Side-Chain Changes in a Nanobody Directed at a PqqD Family Protein

The target is a PqqD family protein from Tistrella, with the sequence: MTQPAPASSVLSPETLVRIRPGILTAEMDGETVLLDAESGAYSALGSTGSRIAALIAEPVSLGDLCRQLTGIYAVDSETCLADVTPFLEGLIGDGLVDVAG

The starting nanobody, numbered sequentially along its chain, is: QVQLVESGGGLVQAGGSLRLACIASGRTSGAFTIAWFRQAPGKEREFVAAIKLSNGKTYYGESVKGRFTISRDNAKNTVYLQMNRLKPEDTAVYFCAAANLELASDVDESEYNFWGQGTQVTVSS

All structures and binding outcomes described here are computational predictions, and none comes from an assay.

The first trial combines G30P and A31L in CDR1, and the predicted verdict is a large loss. The binder's Gly30 and Ala31 only graze the target around Pro86, and after the swaps no reliable complex can be modelled. A rigid proline or a bulky leucine may crowd this edge, but their effects cannot be separated.

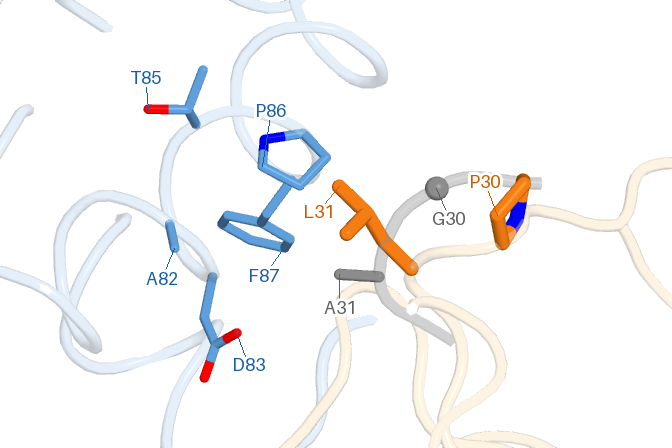
G30P and A31L laid onto the earlier pose near target Pro86 and Phe87, with old side chains gray, new ones orange and target residues blue. Each close-up shows one of several predicted models, with close polar atoms joined by dashes; some don't hold up in repeat predictions, and the text doesn't count them.

According to the modelling, L103D in CDR3 appears to compromise binding severely. Leu103 rests against target Thr48, Leu69, Tyr73 and Asp83, whereas the aspartate variant has no dependable placement. A carboxylate is probably costly to bury in this largely nonpolar patch, especially beside another acid.

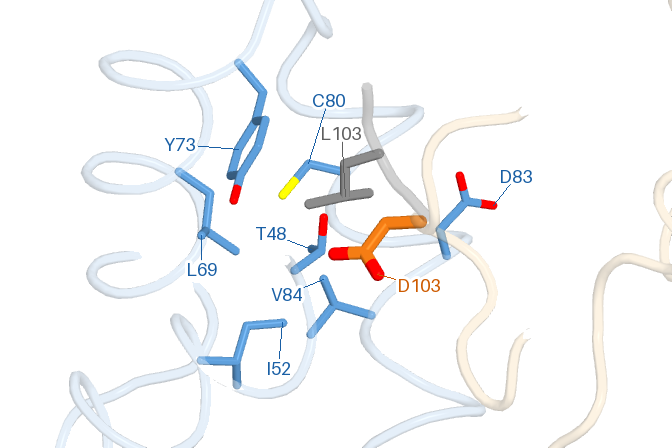
L103D laid onto the earlier pose among target Thr48, Leu69, Tyr73 and Asp83.

Following S54R in CDR2, the complex is predicted to be much more stable. Ser54 has no lasting contact, but arginine lies against target Ala82 and forms a salt bridge with Asp83. Its length and charge seem to bring this helix within reach, and the swap is carried forward.

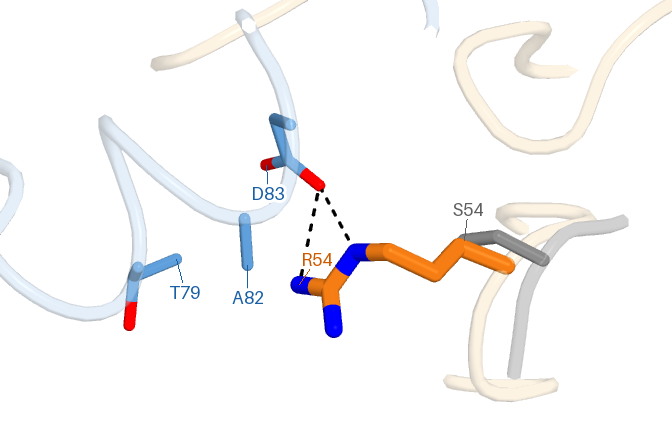
S54R beside target Ala82 and Asp83.

The N100Y substitution in CDR3 reduces predicted affinity relative to the best design so far. Asn100 touches target Phe87 and hydrogen-bonds to the backbone of Ala44, while tyrosine keeps only the Phe87 contact. The ring apparently offers too little to repay the lost bond, despite new contacts from the binder's Arg27 and Asn113.

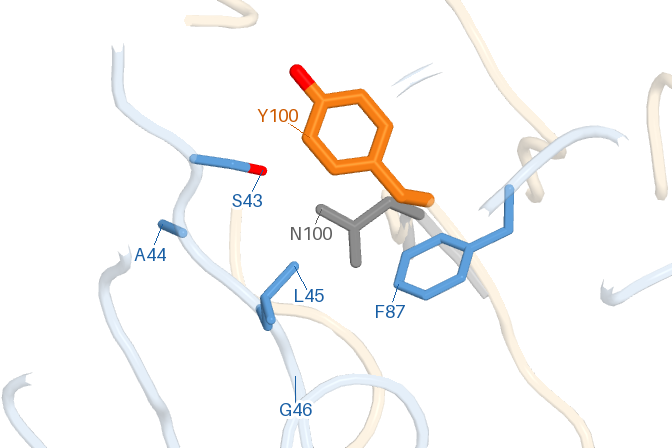
N100Y near target Ala44 and Phe87.

The next variant carries R27Y in CDR1 and S110Y in CDR3, and its computed binding is far weaker than that of the best design so far. Tyr27 gives up the salt bridge from Arg27 to target Asp94, while Tyr110 preserves the backbone hydrogen bond to target Ser47. The missing charge pair is a plausible cause, although neither swap is tested alone.

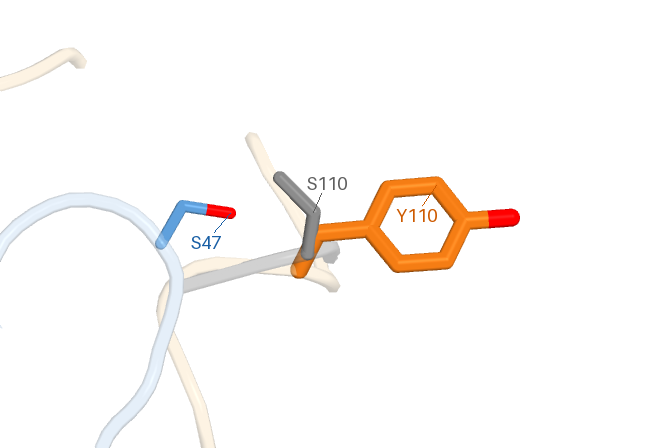
S110Y beside target Ser47.

For K52V in CDR2, the predicted verdict is a heavy loss. Lys52 lies along target Asp83 and pairs with its charge, but the short, neutral valine makes no persistent contact. The binder's Asn100 also loses its bond to target Ala44, suggesting that the lysine helps seat the wider interface.

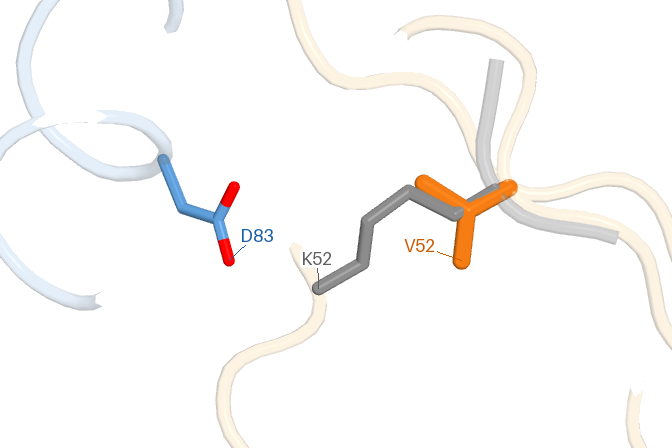
K52V beside target Asp83.

In the calculations, K52R appears to weaken binding greatly. Arginine retains the positive charge yet fails to engage target Asp83. The binder shifts, bringing its own Glu102 unfavorably near that aspartate and breaking the bond from Asn100 to target Ala44. The site therefore seems to need the shape of lysine as well as its charge.

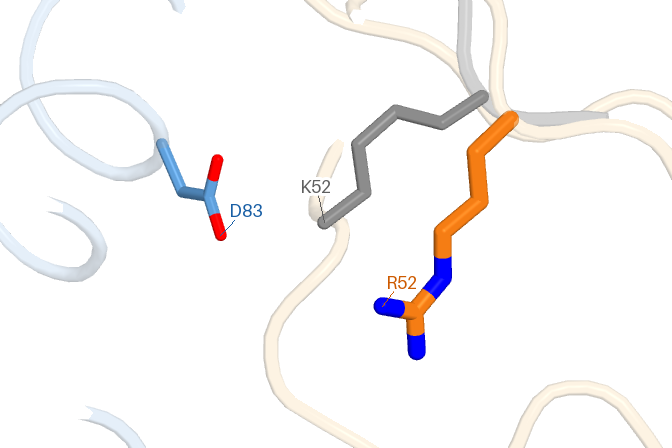
K52R beside target Asp83.

Following L101I in CDR3, the modelled complex is more stable. Leu101 contacts target Thr48, Asp83 and Phe87, and isoleucine keeps these while adding Ile52 and Val84. The two side chains are isomers, so branching nearer the backbone probably just fits this hydrophobic pocket better. The swap is retained.

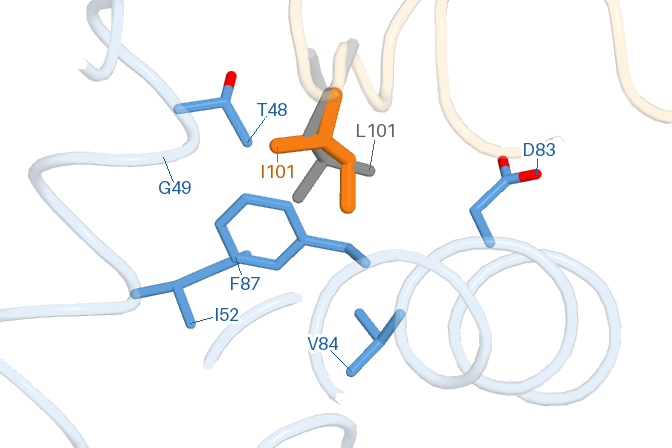
L101I among target Thr48, Ile52, Val84 and Phe87.

Together, R54S and N100L reduce predicted affinity. Ser54 hydrogen-bonds to target Asp83 but lacks the arginine's salt bridge and its contact with Ala82. Leu100 still meets target Phe87 but relinquishes Leu45 and the bond to Ala44. The earlier gain from arginine makes its removal a likely contributor, leaving the effect of leucine uncertain.

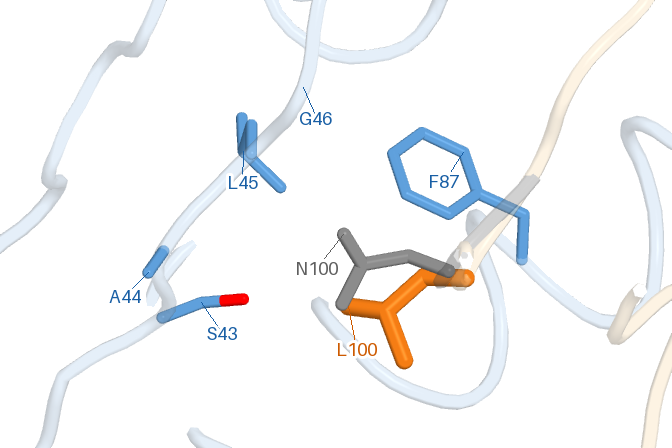
N100L near target Ala44, Leu45 and Phe87.

With N100L and E111D, both in CDR3, computed binding is stronger than that of the best design so far. Leu100 again keeps only target Phe87. Asp111 maintains the glutamate's hydrogen bonds to the backbone and side chain of target Thr48, though it no longer leans against Ser47 and Thr48. A shorter acid may hold those bonds with less loss of flexibility, but the contacts do not clearly explain the gain. Both swaps go forward, with the credit shared.

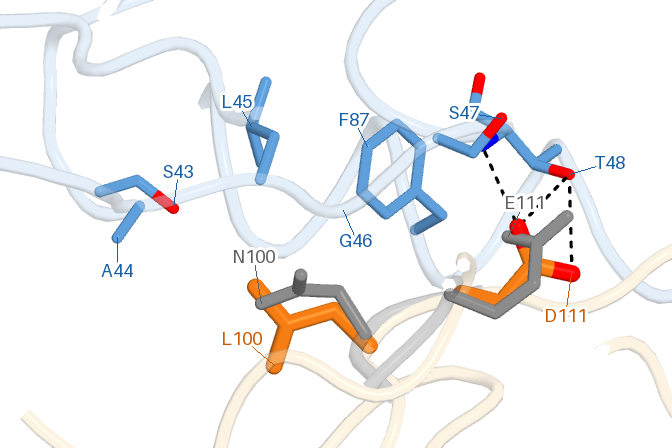
N100L and E111D near target Ser47, Thr48 and Phe87.

For L103R with D111R, the predicted verdict is a large loss. Leu103 is enclosed by target Thr48, Leu69, Tyr73, Cys80 and Val84, and Asp111 bonds to Thr48, but the double arginine variant yields no trustworthy complex. Burying a charge at 103 and removing a hydrogen-bond acceptor at 111 could each be responsible.

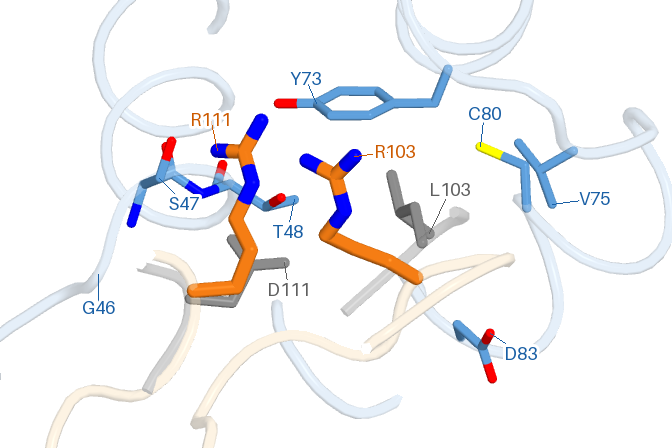
L103R and D111R laid onto the earlier pose near target Thr48, Tyr73 and Cys80.

By the model's estimate, G30S with R54Y appears to boost binding. Gly30 only brushes target Pro86 and Phe87, and Ser30 makes no consistent contact. Tyr54 exchanges the salt bridge for hydrogen bonds to the target's Asp83 side chain and the backbone of Ala82 and Asp83, while lying against both residues and Pro86. These contacts point toward the tyrosine, although the swaps are not separated. Both are kept.

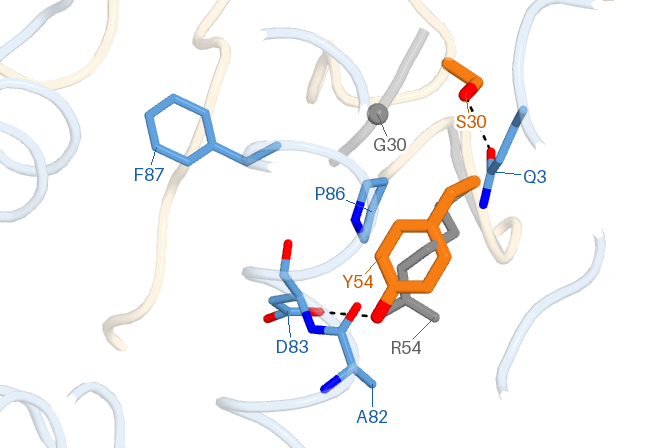
G30S and R54Y near target Ala82, Asp83 and Pro86.

Following Y54F, the complex is predicted to be far less stable. Phenylalanine lacks only the tyrosine's hydroxyl, yet it loses all the hydrogen bonds at this position and touches just target Pro86. CDR3 loosens too, with Ser105 losing a backbone bond to target Ala74. The hydroxyl probably anchors the ring against the helix.

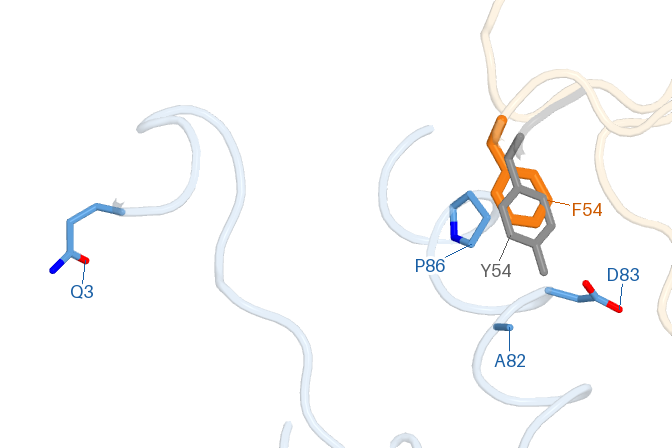
Y54F beside target Ala82, Asp83 and Pro86.

The D111I substitution sharply reduces predicted affinity. Isoleucine cannot reproduce the aspartate's hydrogen bonds to target Thr48 and merely skims Gly46 and Ser47, and the bond from the binder's Ser105 to target Ala74 disappears. This spot at the start of a helix, where backbone amides tend to be exposed, seems to call for an acceptor.

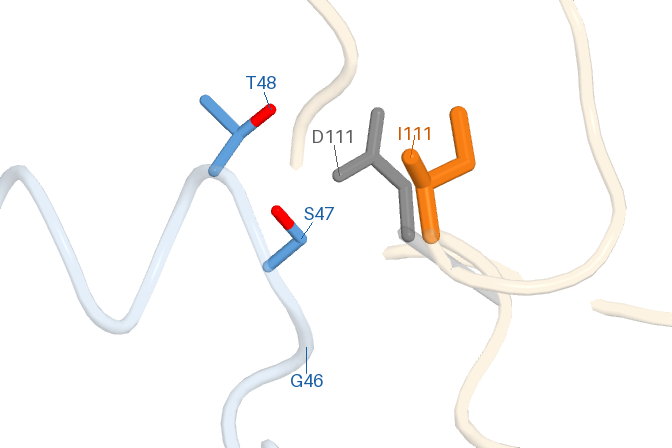
D111I beside target Gly46, Ser47 and Thr48.

R27Y and S110Y are next assessed in the current background, and computed binding is much weaker than that of the best design so far. Here Arg27 bonds to the backbone of target Tyr42 as well as pairing with Asp94, and Ser110 makes its backbone bond to target Ser47. With both tyrosines, no convincing arrangement emerges, so the intervening swaps do not appear to make this pair tolerable.

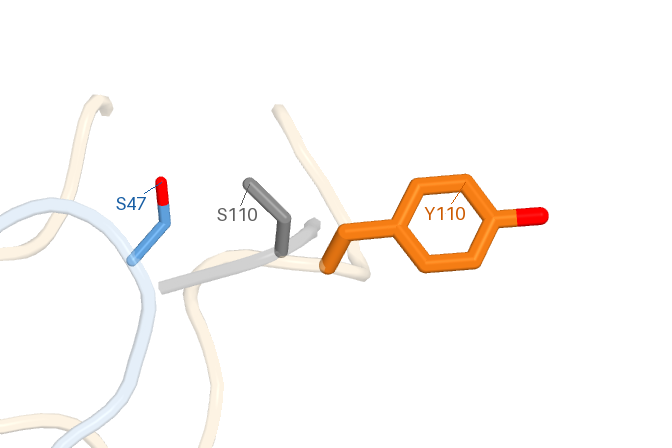
S110Y laid onto the earlier pose beside target Ser47.

For A31V with Y54M, the predicted verdict is a severe loss. Ala31 sits against target Pro86 and Tyr54 bonds to target Ala82 and Asp83, but the variant cannot be placed reliably. Methionine has no hydroxyl and valine may crowd the proline, so either could contribute.

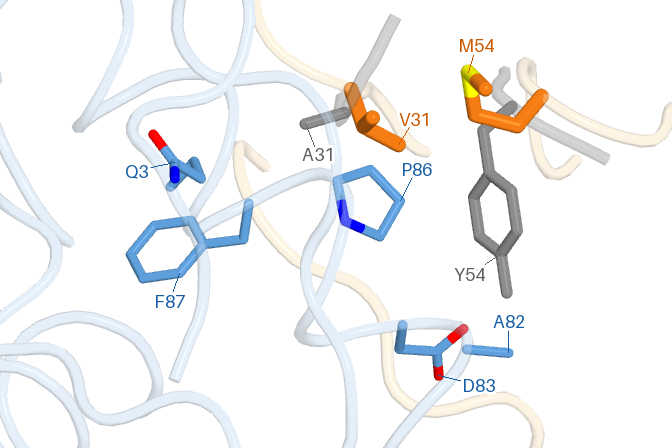
A31V and Y54M laid onto the earlier pose near target Ala82, Asp83 and Pro86.

The best design overall carries G30S, S54Y, N100L, L101I and E111D. Its interface is modelled with confidence, and it is predicted to bind far better than the starting nanobody.

Its sequence is: QVQLVESGGGLVQAGGSLRLACIASGRTSSAFTIAWFRQAPGKEREFVAAIKLYNGKTYYGESVKGRFTISRDNAKNTVYLQMNRLKPEDTAVYFCAAALIELASDVDESDYNFWGQGTQVTVSS

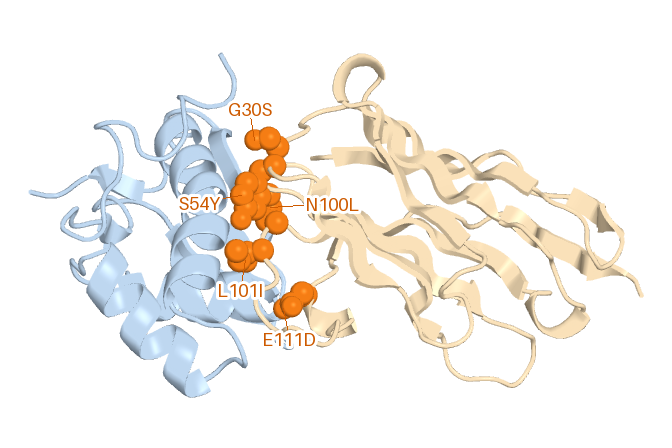
The final complex, with the target pale blue, the binder pale orange and the side chains that differ from the start as orange spheres.

Against this target, the predictions favor a hydrophobic center in CDR3, with Ile101 reaching target Ile52, Val84 and Phe87, and Leu103 meeting target Leu69 and Tyr73. Around it they favor well-placed polar groups: Lys52 and the Tyr54 hydroxyl at target Asp83, an acid at binder position 111 for target Thr48, and probably Arg27 for target Asp94. Backbone bonds from the binder's Ser105, Ser110 and Asn113 complete the rim, while Leu100 and Ser30 have support only in combination with other swaps. The changes to avoid are a charge at 103, valine or even arginine at 52, tyrosine at 100, and nonpolar replacements at 54 or 111. Larger residues at 31, proline at 30 and tyrosine at 27 or 110 also warrant caution, although each fares poorly only as part of a pair.